Nanobody mutations against a glutaredoxin

The target is glutaredoxin from Thermodesulfobacteriota.

Target sequence: MLNRHTLPPERVADARKESLAGEEAWKLLAGAREILVAKGKTYQVFDPRTDSKEAILAQALGRTGNLRAPTLRIGDRLLVGFSDSLYSQLVE

Starting nanobody sequence: QVQLQESGGGLVQAGGSLRLSCAASGNIADFDFVGWYRQAPGKEREFVAGIVGGDTFYADSVKGRFTISRDNAKNTVYLQMNSLKPEDTAVYYCAAINAYRNRNYWGQGTQVTVSS

Computed backbone of the complex, before any changes:
Amino acid sequence: MLNRHTLPPERVADARKESLAGEEAWKLLAGAREILVAKGKTYQVFDPRTDSKEAILAQALGRTGNLRAPTLRIGDRLLVGFSDSLYSQLVE
Amino acid sequence: QVQLQESGGGLVQAGGSLRLSCAASGNIADFDFVGWYRQAPGKEREFVAGIVGGDTFYADSVKGRFTISRDNAKNTVYLQMNSLKPEDTAVYYCAAINAYRNRNYWGQGTQVTVSS
């Protein structure tokens, strides 16, 4: 079942000419049940219902204020950025 | 129902090359993620290479040596493996994810053995 977000049926990292920034990025992040953000060779896990918007954006946005690439939505999880360990856990 | 089948594994000497193929029974263009994983004896399965949103990503251990690609017309994902090392010895698995359906698909694996 698709998770509860109401975004269009387009992939986050797919087909878009521009990455998401600011409020648009937050709308995607806030709709996830769990946000996994690449950090070095590992990743950090956030829950948008309990972790602050500021804390999540500080990790999930890049230097330009855009959502870090790649971004992949899997069910109710959102994977932001790339790291070996993040993508090693992806299919588990 | 999607099925993935790997081929192209085998025995190769260090420094050699292999090209793995992963044939999909469904339309591979519909997947949000396609990629390759590997599992060496006694180790956990680890990420090797993937395609997300048209961009390619590689584990640090294979960057510059491996190239992932896909051919949507043939419903096939490829892994070109160059400059192979004994530590690349593993069973290689193709994986694909349809994010809308929250479905993960795995192949059965193909053995790659790199001798010194």
């Amino acid at each position: 079942m698709l998770n509860r977000h109401t975004l269009p049926p387009e992939r986050v990292a797919d087909a878009r000419k521009e990455s998401l920034a600011g409020e648009e990025a937050w709308k995607l992040l806030a709709g996830a049940r769990e946000i996994l953000v690449a950090k070095g060779k590992t990743y950090q896990v956030f829950d948008p219902r309990t972790d602050s918007k500021e804390a999540i954006l500080a990790q999930a946005l890049g230097r330009t204020g855009n959502l870090r690439a790649p971004t992949l939505r899997i069910g109710d999880r959102l994977l932001v950025g790339f790291s070996d360990s993040l993508y090693s856990q992806l299919v588990e | 129902q999607v099925q993935l089948q790997e081929s192209g594994g085998g025995l190769v000497q260090a420094g050699g090359s292999l090209r793995l193929s992963c044939a999909a029974s469904g339309n591979i263009a519909d997947f949000d993620f396609v990629g390759w994983y590997r599992q060496a004896p006694g180790k956990e399965r680890e990420f090797v290479a993937g395609i997300v949103g048209g961009d390619t990503f590689y584990a640090d251990s294979v960057k510059g040596r491996f190239t992932i690609s896909r051919d949507n017309a043939k419903n096939t994902v490829y892994l070109q493996m160059n400059s192979l090392k004994p530590e690349d010895t593993a069973v290689y698995y193709c994986a694909a994810i349809n994010a809308y359906r929250n479905r993960n698909y795995w192949g059965q694996g193909t053995q790659v053995t790199v001798s010194s």

All structures and outcomes here are computed: a prediction, rather than an assay, decides how each design is judged.

Design 1. The starting nanobody, numbered sequentially along its chain, receives Phe31 to Asp in CDR1 and Tyr100 to Leu in CDR3. Predicted binding is far weaker. In the parent, Phe31 only grazes target Arg11 and Tyr100 has no consistent partner, yet the mutant cannot be placed reliably on the target. Such sparse contacts do not explain the loss, and neither mutation can be singled out. The starting sequence remains the parent.

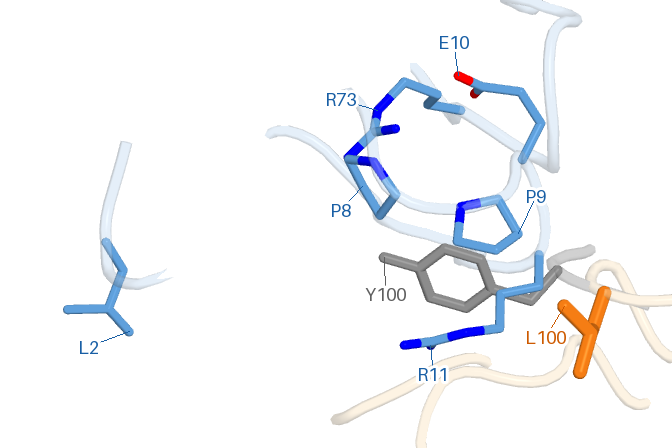
Tyr100 to Leu, with the old side chain gray, the new one orange, and target residues including Pro9, Glu10 and Arg11 blue. Dashes in these pictures mark polar contacts in a single prediction; the text goes by what most predictions agree on, which may be fewer bonds.

Design 2. Phe33 to Arg in CDR1 is paired with Tyr100 to Leu. The design comes out far behind in the prediction and is dropped. Phe33 lies against target Tyr87 and Leu90 in the parent, while the mutant has no dependable binding geometry. Burying a charge on that hydrophobic patch is plausibly costly, but Tyr100 to Leu is shared with design 1 and could contribute to both losses.

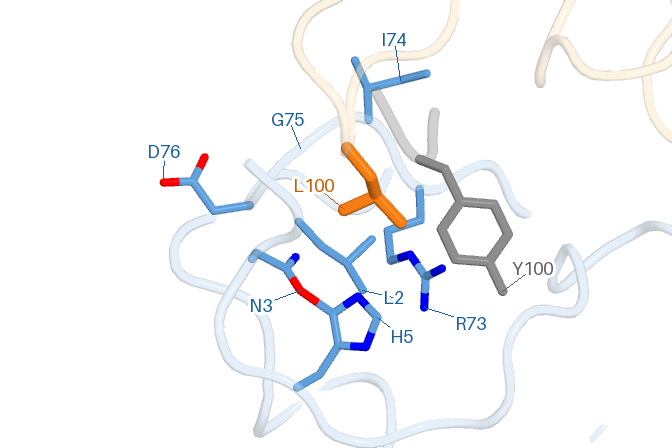
Tyr100 to Leu, shown with target residues including Arg73, Ile74, Gly75 and Asp76.

Design 3. With Phe57 to Glu in CDR2 and Tyr100 to Arg in CDR3, the modelled interface deteriorates sharply. The parent's Phe57 ring rests on target Pro70 and Phe82, and no convincing complex emerges for the mutant. A carboxylate would give up water there for little in return, which may explain the result, although the effect of Arg100 cannot be separated. Neither mutation is kept.

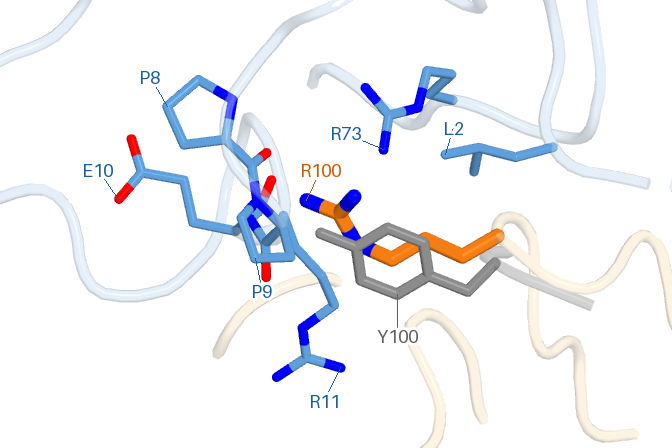
Tyr100 to Arg, with target Pro8, Pro9, Glu10 and Arg11 among the residues drawn.

Design 4. The mutations are Phe57 to Leu in CDR2 and Asn104 to Arg in CDR3. The modelled interaction gets stronger. Leu57 keeps the contacts with target Pro70 and Phe82 and adds Tyr87, suggesting that a branched aliphatic side chain fits well among these rings. Asn104 only brushes target Val91, whereas Arg104 sits near target Arg77, a pairing of like charges with no obvious benefit. The contacts point toward Leu57, but neither mutation is tested alone. Both enter the new parent.

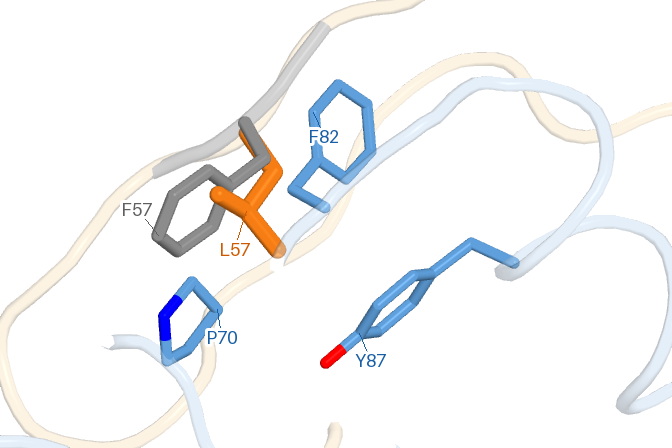
Phe57 to Leu beside target Pro70, Phe82 and Tyr87.

Design 5. Phe33 to Tyr in CDR1 and Asp55 to Tyr in CDR2 leave predicted binding about the same. Tyr33 preserves the packing against target Tyr87 and Leu90. Position 55 exchanges a salt bridge to target Lys17 for contact with Ala69 and Pro70, and binder Val52 gains target Leu72. The added nonpolar contact may offset the lost ion pair. The parent stays.

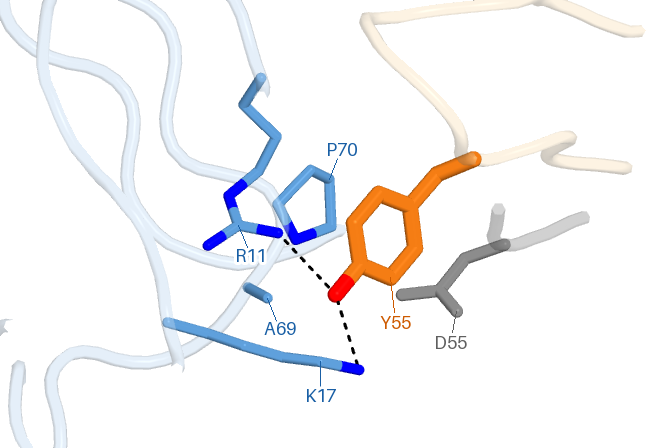
Asp55 to Tyr with target Arg11, Lys17, Ala69 and Pro70.

Design 6. CDR3 takes Tyr100 to Asp and Arg101 to Leu, and the design comes out about level with the parent in the prediction. Tyr100 touches target Leu7 in this parent. Asp100 instead forms a salt bridge with target Arg73 but also approaches Glu10, so attraction and repulsion may cancel. Position 101 has no lasting contact as either residue, and binder Asp32 stops packing against target Arg11. Tyrosine appears dispensable at 100, but the mutations are not carried forward.

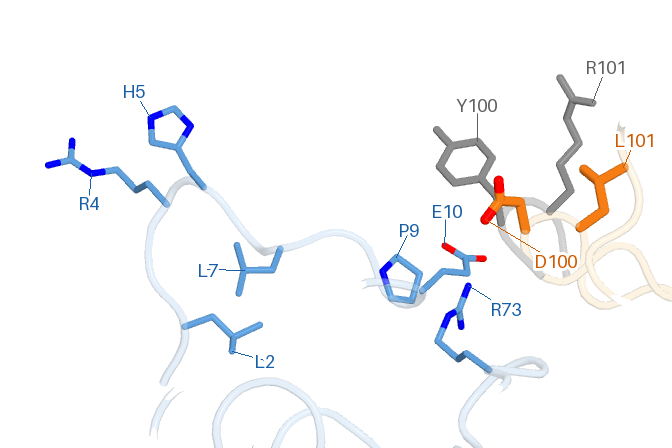
Tyr100 to Asp and Arg101 to Leu, with target residues including Leu7, Glu10 and Arg73.

Design 7. Ile97 to Asn and Arg104 to Glu, both in CDR3, are predicted to destabilize the complex severely. Ile97 sits against target Ile74 and Leu90 in the parent, and Arg104 is near target Arg77. Glutamate might seem a better partner for that arginine, but the mutant finds no reliable placement. A polar amide on a hydrophobic patch is one likely cost, and losing Arg104 may be another. The parent is retained.

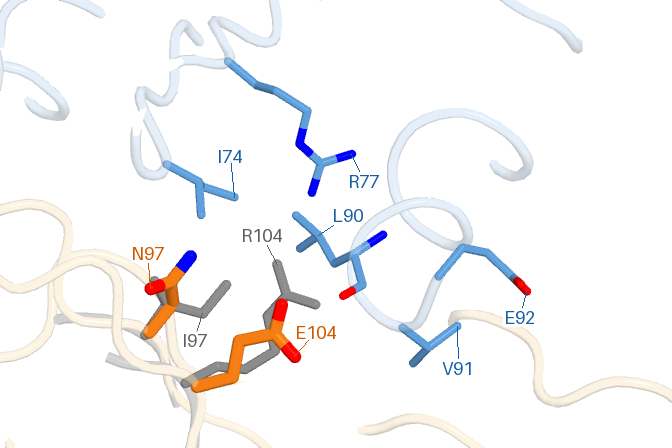
Ile97 to Asn and Arg104 to Glu with target Ile74, Arg77, Leu90, Val91 and Glu92.

Design 8. After Ala29 to Glu and Asp30 to Glu in CDR1, the modelled interaction is essentially unchanged. In the parent, Ala29 skims target Arg11, and Asp30 holds it through a salt bridge and a backbone hydrogen bond. Neither glutamate engages the target steadily, and binder Asp32 also loses its packing with Arg11. These polar contacts seem to add little, perhaps because water competes for them. The mutations are set aside.

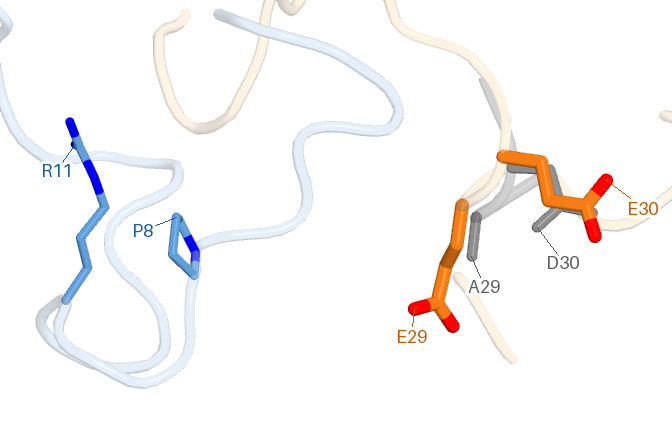
Ala29 to Glu and Asp30 to Glu, shown with target Pro8 and Arg11.

Design 9. Asp30 to Gln in CDR1 comes with Ala59 to Asn in CDR2. Predicted binding holds roughly steady. Gln30 gives up the bonds to target Arg11, and binder Asp32 again loses its packing there. Asn59 rests against target Asp84, where alanine has only glancing contact with Phe82 and Asp84. This supports the inference that the Asp30 salt bridge is optional. The parent is unchanged.

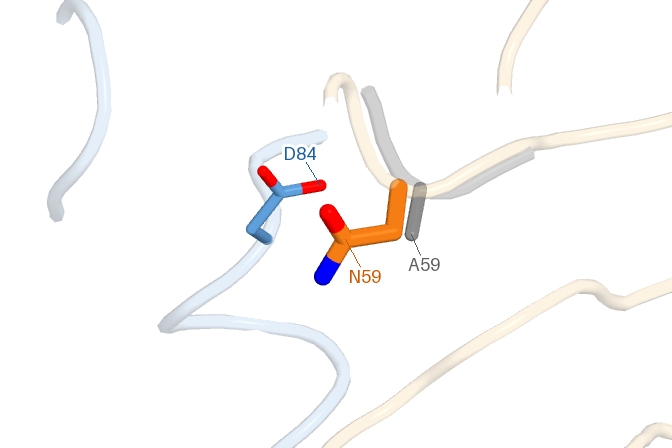
Ala59 to Asn next to target Asp84.

Design 10. Tyr58 to Lys and Ala59 to His alter adjacent CDR2 positions, and the modelled interface deteriorates. Position 58 stays at the fringe of target Phe82 and Asp84, while His59 settles against Asp84. Binder Asp60 gains a salt bridge to target Lys41 but loses its backbone hydrogen bond to Asp84, and binder Asp32 loses both its packing and its salt bridge with target Arg11. The bulkier histidine may displace the neighboring backbone, though Lys58 could also be responsible. Both are discarded.

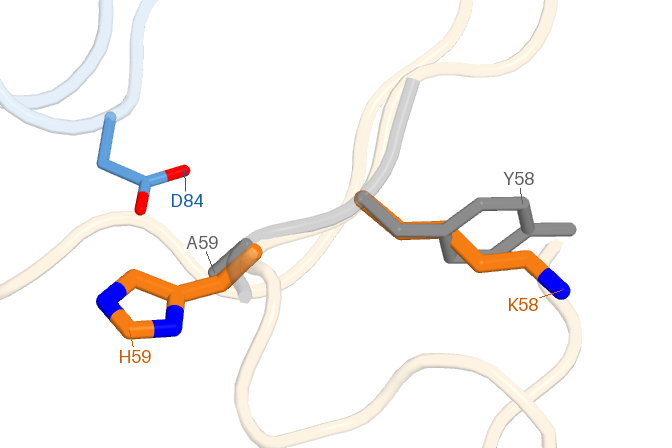
Tyr58 to Lys and Ala59 to His with target Asp84.

Design 11. Combining Phe33 to Leu in CDR1 with Gly54 to Arg in CDR2 makes no clear difference to predicted binding. Leu33 keeps target Tyr87 but no longer reaches Leu90. Arg54 brings a positive charge near target Lys17, where glycine has no steady partner. Elsewhere, binder Arg104 gains packing with target Glu92, while binder Asp32 and Phe47 lose theirs with target Arg11 and Ser88, respectively. Position 33 apparently does not need a ring. The parent stands.

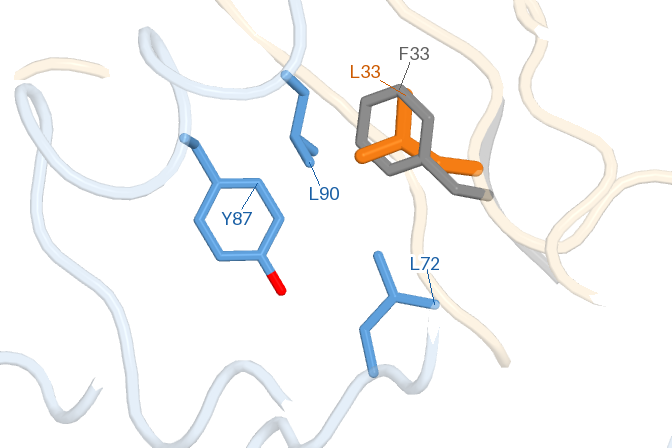
Phe33 to Leu with target Leu72, Tyr87 and Leu90.

Design 12. CDR2 receives Asp55 to Glu and Tyr58 to Phe. The design roughly ties with the parent in the prediction and is not adopted. Glu55 loses the salt bridge to target Lys17 and only grazes Ala69 and Pro70. Phe58, like tyrosine, makes marginal contact with target Phe82 and Asp84. Binder Asp32 and Phe47 shed the same packing as in design 11. Neither that salt bridge nor the Tyr58 hydroxyl looks essential.

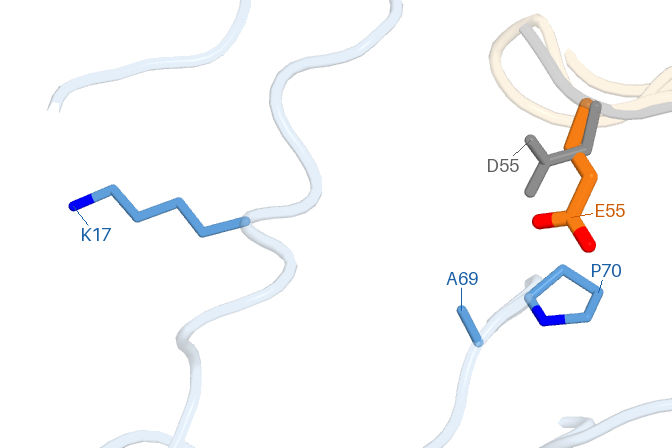
Asp55 to Glu with target Lys17, Ala69 and Pro70.

Design 13. CDR1 receives Phe31 to His and Phe33 to Val. The design comes out ahead in the prediction. His31 loses the faint contact with target Arg11, and Val33 meets target Leu72 in place of Tyr87 and Leu90. Binder Ala99 gains packing with target Ile74, as does binder Arg104 with target Glu92. Binder Asp32, Tyr37 and Phe47 lose packing with target Arg11, Tyr87 and Ser88, respectively. A smaller residue at 33 may let CDR3 settle closer, although His31 could share the credit. This design becomes the parent.

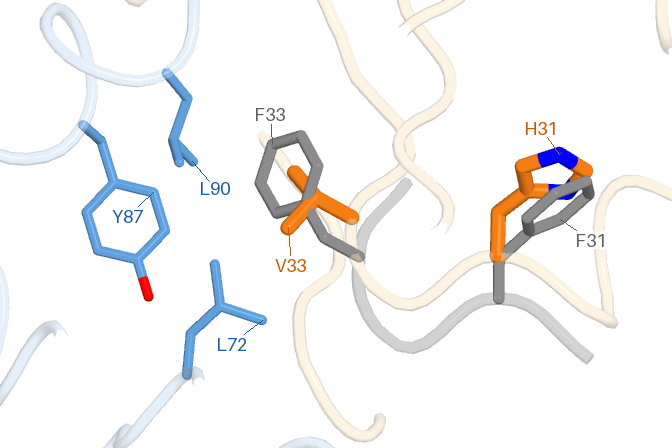
Phe31 to His and Phe33 to Val with target Leu72, Tyr87 and Leu90.

Design 14. Leu57 to Phe, a reversion in CDR2, accompanies Asn102 to Phe in CDR3. Predicted binding is weaker. Position 57 moves from target Phe82 and Tyr87 to Pro70 and Phe82, and position 102 from target Gly75 to Ile74 and Leu90. The nanobody shifts: its CDR1 gains contacts with target Pro9 and Arg11, and its Val33 trades target Leu72 for Phe82. Binder Tyr37 loses both its hydrogen bond to the target Tyr87 backbone and its contact with Val91. The added rings may cost more in framework contacts than they return, and neither is kept.

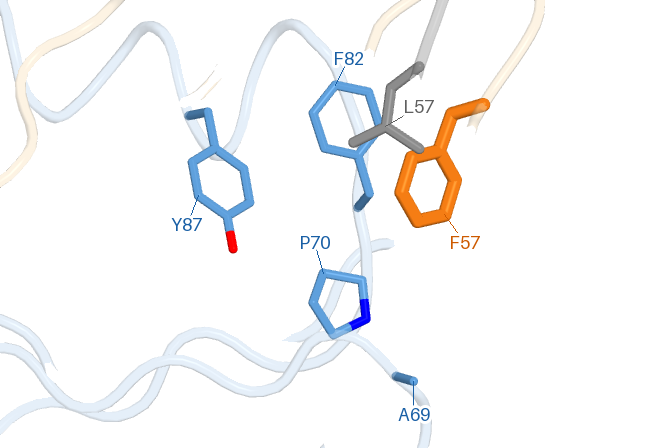
Leu57 to Phe with target Ala69, Pro70, Phe82 and Tyr87.

Design 15. With Tyr58 to Arg in CDR2 and Ala99 to Tyr in CDR3, the modelled interaction gets much weaker. The parent's Ala99 lies against target Ile74, while Tyr58 is peripheral to target Phe82 and Asp84. The mutant yields no trustworthy arrangement. Tyrosine may be too large for the space at 99, but this is also the second setback involving a positive charge at 58. The parent is kept.

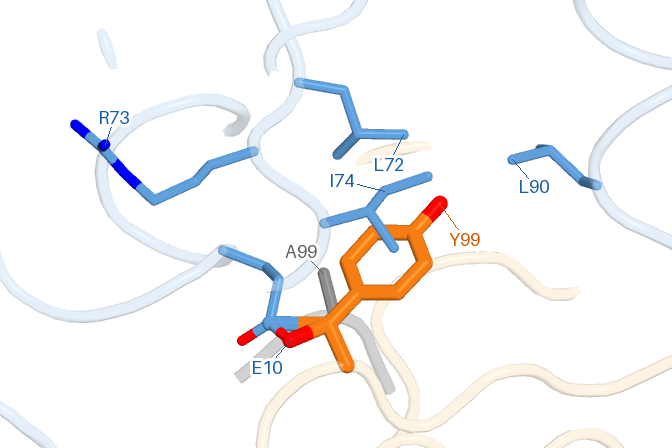
Ala99 to Tyr with target Glu10, Leu72, Arg73, Ile74 and Leu90.

Design 16. Tyr58 to Phe in CDR2 and Arg104 to Met in CDR3 are predicted to destabilize the complex greatly. In this parent, Arg104 hydrogen bonds to the backbone of target Leu90 and Glu92 and lies along Glu92, despite nearby Arg77. Methionine's side chain cannot donate those bonds, and the mutant's position on the target is uncertain. Since Tyr58 to Phe is tolerated in design 12, albeit in an earlier parent, losing arginine is the likelier cause. The design is dropped.

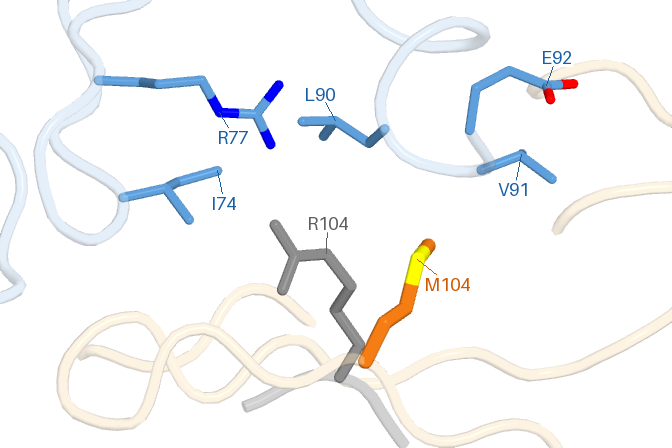
Arg104 to Met with target Ile74, Arg77, Leu90, Val91 and Glu92.

Design 17. Asp30 to Asn in CDR1 and Ala99 to Ser in CDR3 put the design behind the parent in the prediction. Position 30 has no stable contact before or after. Ser99 keeps target Ile74 and adds Leu72, which binder Asp32 now also touches. The extra contacts do not explain the decline, though a hydroxyl among nonpolar side chains may pay a price for shedding water. Neither mutation is retained.

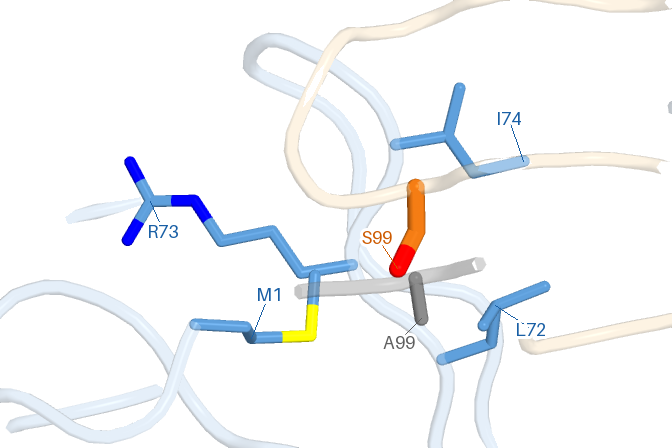
Ala99 to Ser with target Met1, Leu72, Arg73 and Ile74.

The best overall is design 13, carrying Phe31 to His, Phe33 to Val, Phe57 to Leu and Asn104 to Arg. It comes out far ahead of the starting nanobody in the prediction, and its interface is modelled with moderate confidence.

Final sequence: QVQLQESGGGLVQAGGSLRLSCAASGNIADHDVVGWYRQAPGKEREFVAGIVGGDTLYADSVKGRFTISRDNAKNTVYLQMNSLKPEDTAVYYCAAINAYRNRRYWGQGTQVTVSS

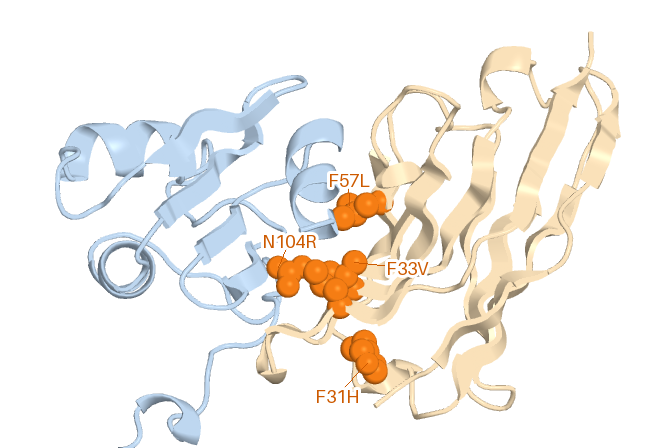
The final complex, with the target pale blue, the binder pale orange, and side chains that differ from the start as orange spheres.

The predictions favor a binder that covers the target's hydrophobic surface at Leu72, Ile74, Phe82, Tyr87, Leu90 and Val91. In the binder's loops, compact nonpolar side chains suit this job: Val33 on target Leu72, Leu57 on target Phe82 and Tyr87, Ile97 on target Leu90, and Ala99 on target Ile74. At binder position 104 they favor arginine, probably for its reach and its hydrogen bonds to the target's C-terminal backbone.

The nanobody framework supplies much of the rest, although no mutation tests it. Its Tyr37, Arg45 and Trp106 meet target Val91, and its Phe47 covers target Phe82 and Tyr87. Binder Tyr37, Phe47 and Asp60 also make hydrogen bonds involving backbone atoms, with target Tyr87, Ser88 and Asp84, respectively. By contrast, the salt bridges from binder positions 30 and 55 appear expendable.

Because every mutation comes in a pair, advice on single positions remains an inference. With that caution, the predictions disfavor charge at binder positions 33 and 57, polar side chains at 97 and 99, large rings at 99 and 102, positive charge at 58, and replacing Arg104 with glutamate or methionine. They favor modestly sized hydrophobic residues that leave the hydrogen bonds of the framework and Arg104 in place.